Variants of a minibinder against [ribosomal protein bS18]-alanine N-acetyltransferase

The target was a bacterial [ribosomal protein bS18]-alanine N-acetyltransferase.

Target sequence: MRFRSAITDDIDRIYEIEKRVFNDSWSYNSISEELNGEKYSNIYVVENKITIIGYIFIRKIFNESHIVNFAIDIPFQHQGYGKFLLQKALENFNSNTNVFLEVKEANLPAIKLYSDLGFVEINRKDCYYSDGSNAIFMLKKQNKYGLV

Starting binder sequence: MTEKEREYMAEVREILREIARVSLLRGSDFAGFVQYLADRPDEELLKVVRAMSPEEREKELRDLRKLAEREARRAREHPGNGKPYPRQAV

The predicted pose of the binder on its target:
Amino acid sequence: MRFRSAITDDIDRIYEIEKRVFNDSWSYNSISEELNGEKYSNIYVVENKITIIGYIFIRKIFNESHIVNFAIDIPFQHQGYGKFLLQKALENFNSNTNVFLEVKEANLPAIKLYSDLGFVEINRKDCYYSDGSNAIFMLKKQNKYGLV
Amino acid sequence: MTEKEREYMAEVREILREIARVSLLRGSDFAGFVQYLADRPDEELLKVVRAMSPEEREKELRDLRKLAEREARRAREHPGNGKPYPRQAV
Repeated sequence: MRFRSAITDDIDRIYEIEKRVFNDSWSYNSISEELNGEKYSNIYVVENKITIIGYIFIRKIFNESHIVNFAIDIPFQHQGYGKFLLQKALENFNSNTNVFLEVKEANLPAIKLYSDLGFVEINRKDCYYSDGSNAIFMLKKQNKYGLV
Repeated sequence: MTEKEREYMAEVREILREIARVSLLRGSDFAGFVQYLADRPDEELLKVVRAMSPEEREKELRDLRKLAEREARRAREHPGNGKPYPRQAV
């Protein structure tokens, strides 16, 4: 498995995964705009020898980062590749960076993954998502030389 | 905290709240993150401000205004239903 920054040539493959894994997929144009024009955005991929199998989209304001979109392609889910991608992305952050995310309350596998990597719940919101489901807001505090 | 620091933090919060408002109008999950940033205690935001030079503060303020304009344009072009979609599939 290889971790790297996304490039423009990756958009088609990212969009393929996006359509498979999410009911309310980002549009091709939204993915393209995030990759090509946003100075606030960092996009990383995980790939095998053949193709990209997952991605993580991160937005940043000041020393705060937001995981806005995080997916592993269906055949590769639940095999530790999400953990690999997130760990590598977190290692790429500057010191004293806080990392924020929202996650569906019922998404227990993702919540466990985040908890294992040092994220803690900081808030809950009822009926937060368009499908009526609840969200948990989670935060990980990082430091320059920390092993957290 | 100095009066300049207070004024800067107030302007940052005002811009962040506008970004959150327009992002939510288009159904962006970015709204939750930006609202969280805007609602942080003065002590936490002050630490971020004090880590920046005056030049860095002005650059960040300009960049936030650009982001607000971009999010407002997106909301006008592609309005949502005011709620985000789940975005984790791992």

Every structure and binding effect described here was predicted by computation, not measured.

Step 1 changed the starting binder, the first parent, from F to Y at position 30 and from E to F at position 60, which was predicted to impair binding. In helix 2, binder Y30 stayed against target R59 and added a hydrogen bond to it. In helix 4, binder F60 reached target I61 as well as F62, while binder L16 lost contact with target I61. Neither mutation could be blamed alone, and both were dropped.

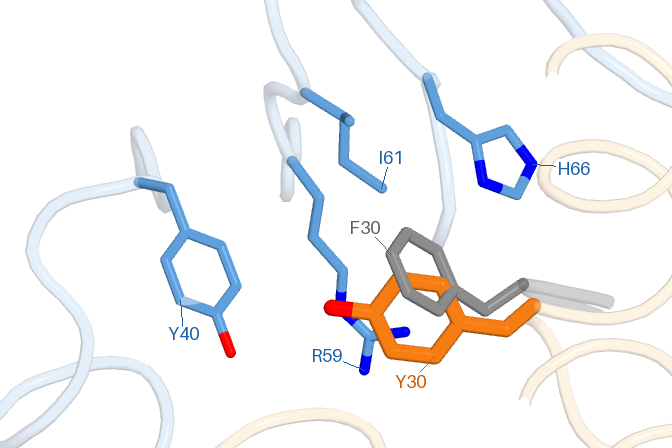
F to Y at binder position 30, with the old side chain in gray, the new one in orange, and target Y40, R59, I61 and H66 in blue. Only one of the repeated predictions is pictured each time, with dashes for its possible hydrogen bonds; the text goes by what most predictions agree on, which may be fewer bonds.

Step 2, Q to M at position 88 with A to G at position 89, was predicted to leave binding about the same. In the binder's C-terminal loop, M88 gave up a hydrogen bond to the backbone of target E102 but added packing against target I67 and F70. Binder G89 lost contact with target V21 and F22 while retaining backbone hydrogen bonds to target F70 and I72. Gains and losses may have cancelled, and the parent was kept.

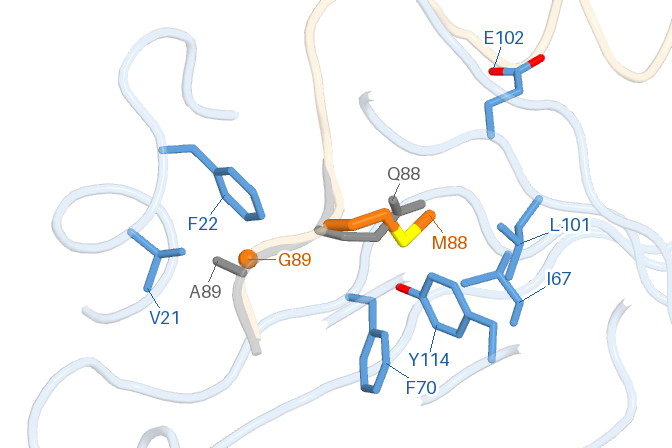
Q to M at binder position 88 and A to G at position 89, near target V21, F22, I67, F70, E102 and Y114.

In step 3, F to R at position 33 was predicted to be harmful. Binder F33, in helix 2, had rested against target I61, E64, S65, H66 and F100, whereas arginine met only target H66 and E102. A flexible, charged chain probably could not fill this partly hydrophobic site as the ring had. The mutation was discarded.

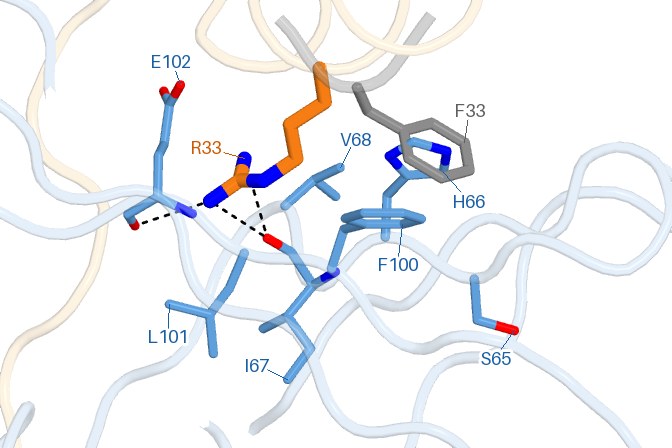
F to R at binder position 33, with target S65, H66, F100 and E102.

Step 4, A to K at position 89, was predicted to be harmless but offered no gain and was not adopted. Like alanine, the lysine touched target V21 and F22 and made backbone hydrogen bonds with target F70 and I72. This suggested that the position worked mainly through its backbone.

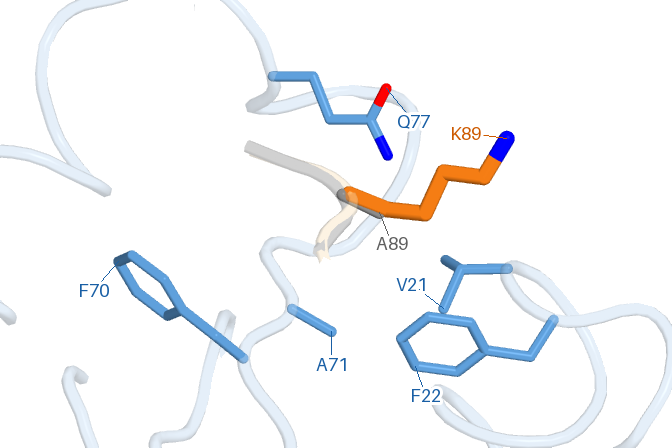
A to K at binder position 89, beside target V21, F22 and F70.

Step 5 combined F to V at position 33 with A to M at position 89 and was predicted to diminish binding greatly. The smaller binder V33 touched target H66, F100 and F137 but no longer reached I61, E64 or S65. Binder M89 only grazed target I72 and Q77, and its backbone pairing with target F70 and I72 disappeared. Either loss could have mattered, and the parent stood.

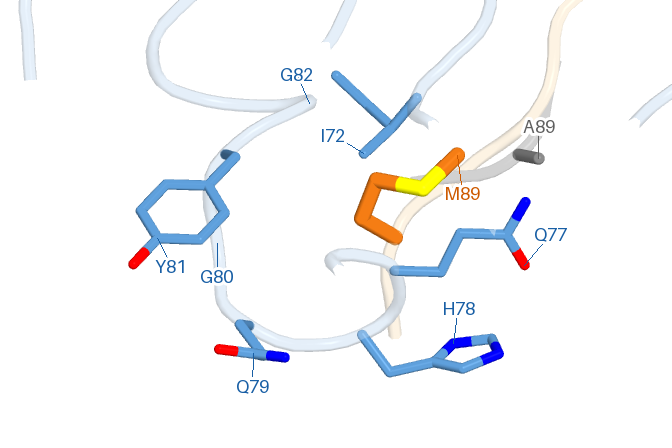
A to M at binder position 89, with the old binder overlaid on the new pose near target I72, Q77 and H78.

In step 6, R to M at position 40 and P to I at position 86 were together predicted to improve binding. Both lay in binder loops. The methionine gave up arginine's salt bridge to target E64 and had no consistent partner in this model, while the isoleucine kept proline's contact with target Y129 but not K104. Although binder E60 gained a salt bridge to target K39, the contacts did not readily explain the result. This variant became the parent.

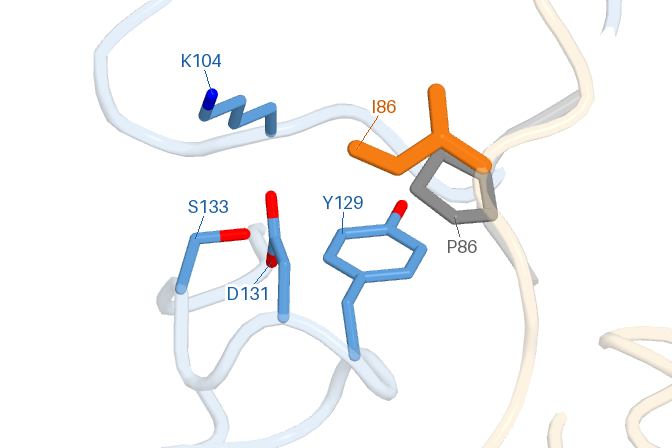
P to I at binder position 86, with target K104 and Y129.

Step 7, A to D at position 89, was predicted to be neutral. The aspartate preserved alanine's packing and backbone bonds and added a hydrogen bond to target Q77. With the backbone in place, this position appeared to tolerate either charge. The parent was retained.

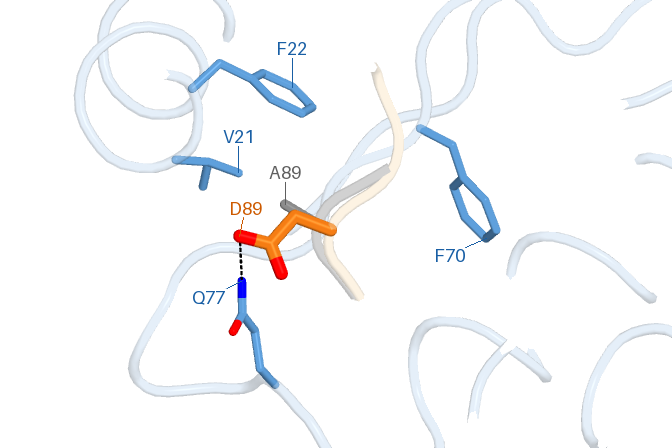
A to D at binder position 89, among target V21, F22, F70 and Q77.

Step 8 paired F to N at position 30 with D to L at position 63, with little predicted effect on binding. Binder N30 hydrogen-bonded to target R59 but lost the ring's contacts with target H66 and V68. In helix 4, binder L63 traded a salt bridge with target K39 for packing against target Y40. These exchanges may have balanced, and neither was carried forward.

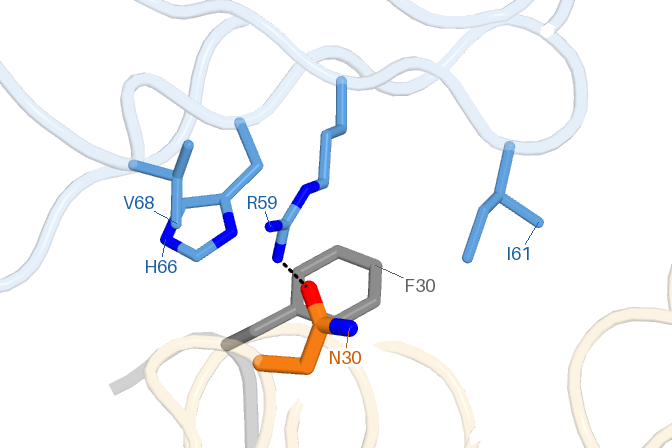
F to N at binder position 30, with target R59, I61, H66 and V68.

In step 9, D to P at position 29 was predicted to boost binding. Binder D29, in helix 2, had placed its negative charge beside target E102. Proline kept the contact without the charge, so relief of repulsion was the likely benefit. The mutation joined the parent.

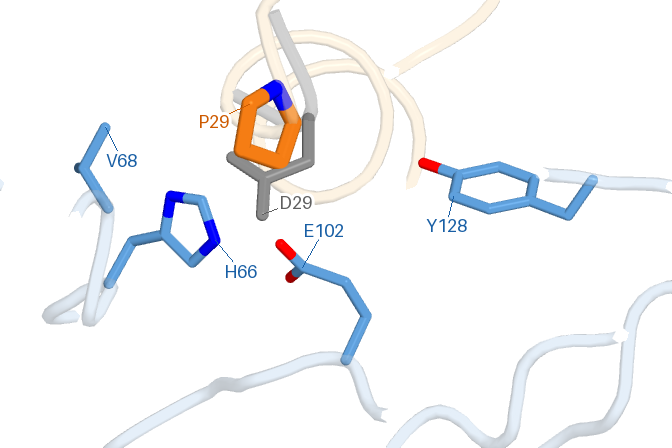
D to P at binder position 29, near target H66, V68, E102 and Y128.

Step 10, M to P at position 52, was predicted to make little difference and was not kept. This binder loop residue lost its contact with target F62, but binder V49 came to rest against that ring, perhaps compensating.

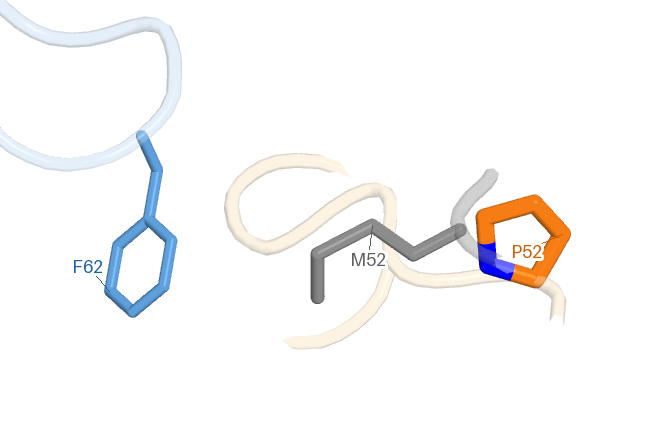
M to P at binder position 52, with target F62.

Step 11 introduced Y to T at position 36 and L to P at position 64, a pair predicted to impair binding severely. Binder Y36 had lain against target F100 and I122, whereas threonine only brushed target F100 and F137. Binder P64 touched target I61 and F62 but lacked leucine's backbone hydrogen bond to target Y40, and it may have strained helix 4. The two effects could not be separated, and the pair was rejected.

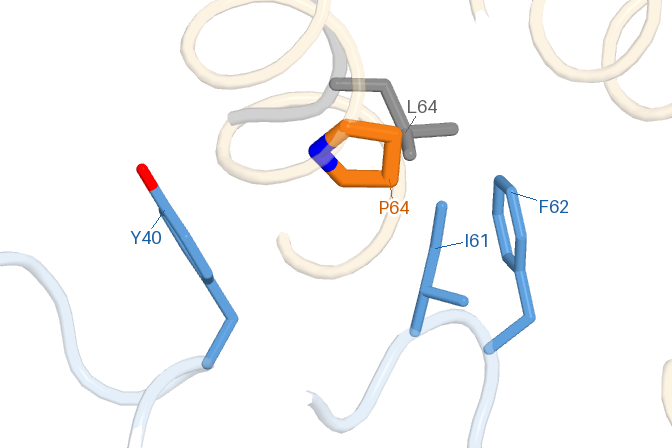
L to P at binder position 64, beside target Y40, I61 and F62.

Step 12, L to F at position 16 with R to A at position 26, was predicted to be helpful. In helix 1, binder L16 had touched only target I61, and the larger ring reached target F62 as well. Binder A26 made no lasting contact but removed a positive charge from beside target R59. Broader hydrophobic packing, reduced repulsion or both could have been responsible, and both mutations entered the parent.

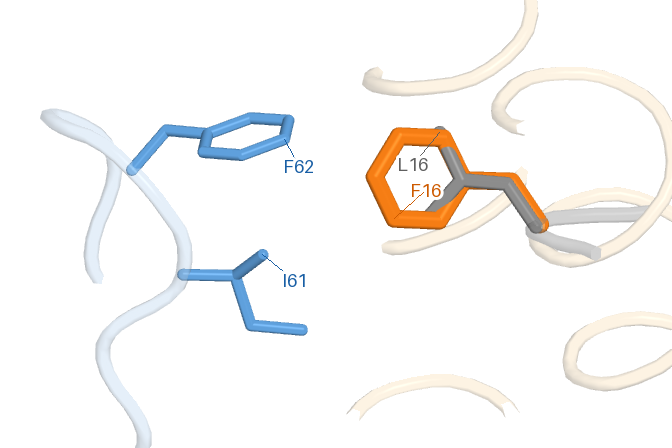
L to F at binder position 16, with target I61 and F62.

In step 13, F to I at position 33 and V to I at position 48 were predicted to diminish binding sharply. Binder I33 held on to target H66 and F100 but lost I61, E64 and S65, much as valine had. In helix 3, binder I48 still met target F62. The contacts pointed to position 33 as the likelier cause without proving it, and neither mutation was kept.

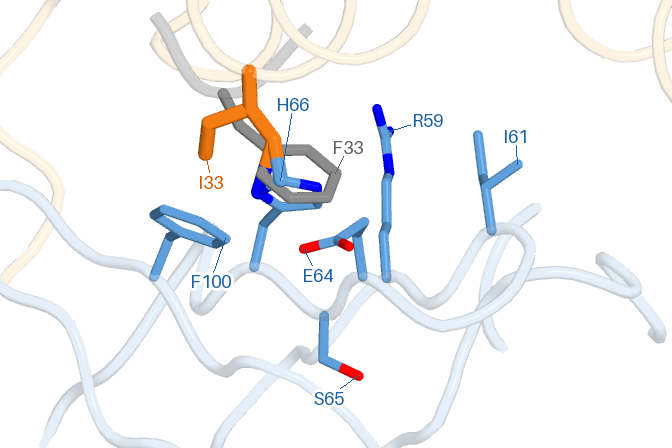
F to I at binder position 33, among target I61, E64, S65, H66 and F100.

Step 14, L to W at position 37 with V to W at position 48, was predicted to be very harmful. The tryptophans kept their predecessors' partners, target I61 and E64 for the first and target F62 for the second. However, binder V12 and F16 lost target F62, and binder F30 lost target I61, suggesting that the added bulk displaced neighboring side chains. The parent was unchanged.

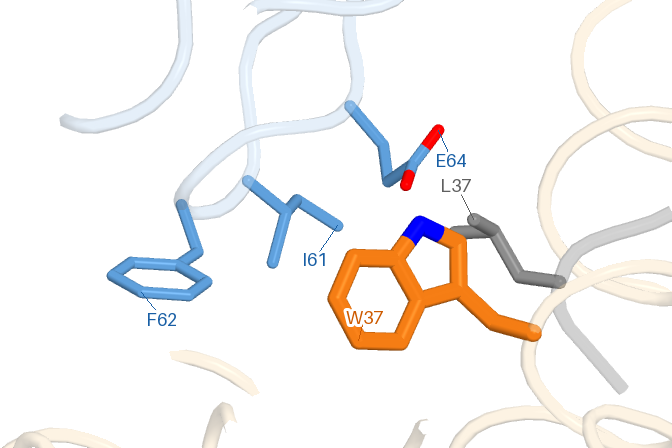
L to W at binder position 37, near target I61, F62 and E64.

For step 15, I to Y at position 86, binding was predicted to stay about level. The tyrosine still touched target Y129 and added packing with target V103 and K104 and a hydrogen bond to target N107. Binder Q88 meanwhile lost target V103, possibly offsetting the gain. Isoleucine was retained.

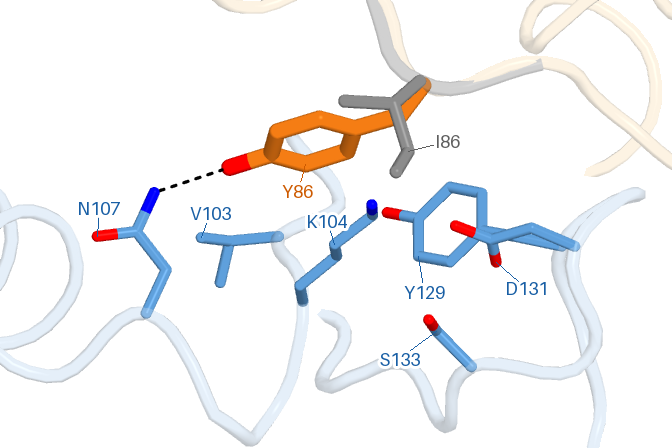
I to Y at binder position 86, with target V103, K104, N107 and Y129.

Step 16 combined F to Y at position 33 with L to F at position 67 and was predicted to impair binding greatly. Binder Y33 formed a hydrogen bond to the backbone of target E64 but lost target I61, and binder Y36 lost its own hydrogen bond to target E64. In helix 4, binder F67 kept target Y40 and added R59. The new hydroxyl may have fitted poorly, though harm from position 67 could not be excluded. Both mutations were dropped.

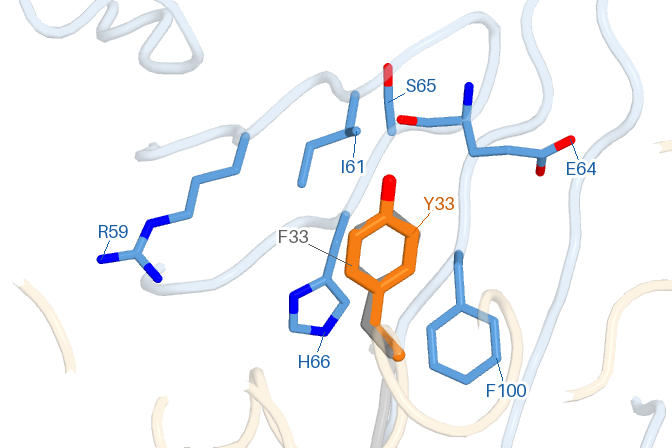
F to Y at binder position 33, with target I61, E64, S65, H66 and F100.

Step 17, K to I at position 59, was predicted to be neutral and was not adopted. It removed a positive charge in helix 4 from near target K39 and formed no stable contact instead. That repulsion was probably weak, since flexible lysines can turn away from each other.

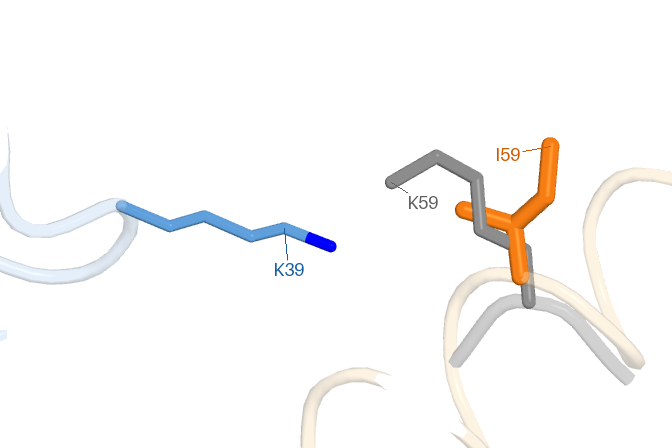
K to I at binder position 59, beside target K39.

The best design was the product of step 12, which carried the new binder residues F16, A26, P29, M40 and I86. Together they were predicted to improve binding greatly over the start, and the interface was modelled with confidence.

Final binder sequence: MTEKEREYMAEVREIFREIARVSLLAGSPFAGFVQYLADMPDEELLKVVRAMSPEEREKELRDLRKLAEREARRAREHPGNGKPYIRQAV

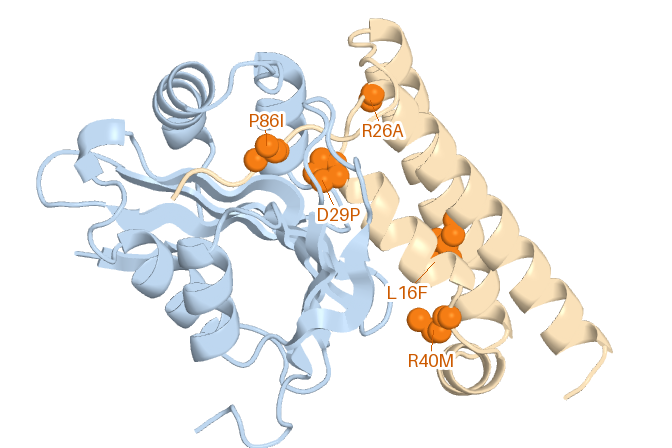
The whole final complex, with the target in pale blue, the binder in pale orange, and side chains that differ from the start as orange spheres.

Overall, the predictions favored hydrophobic cover of target I61 and F62 by binder V12, F16, F30, F33, L37 and V48, with binder Y36 against target F100 and I122. Phenylalanine was preferred at binder position 33, where every replacement fared worse, although only arginine was tested alone. Along helix 4, the favored design set binder E60 and D63 against target K39, and binder R70, R73 and R74 against the acidic patch of target E33, E34 and E38. In the C-terminal loop, binder R87 formed salt bridges with target E18 and D24, and the backbone paired with target F70, I72, H78 and S130, while binder positions 86 and 89 tolerated some variety. The predictions also favored an uncharged residue at binder position 29, next to target E102, and possibly at position 26, near target R59. They disfavored variants that broke the loop's backbone pairing, placed tryptophan at both binder positions 37 and 48, or combined a small residue at 36 with a helix proline at 64.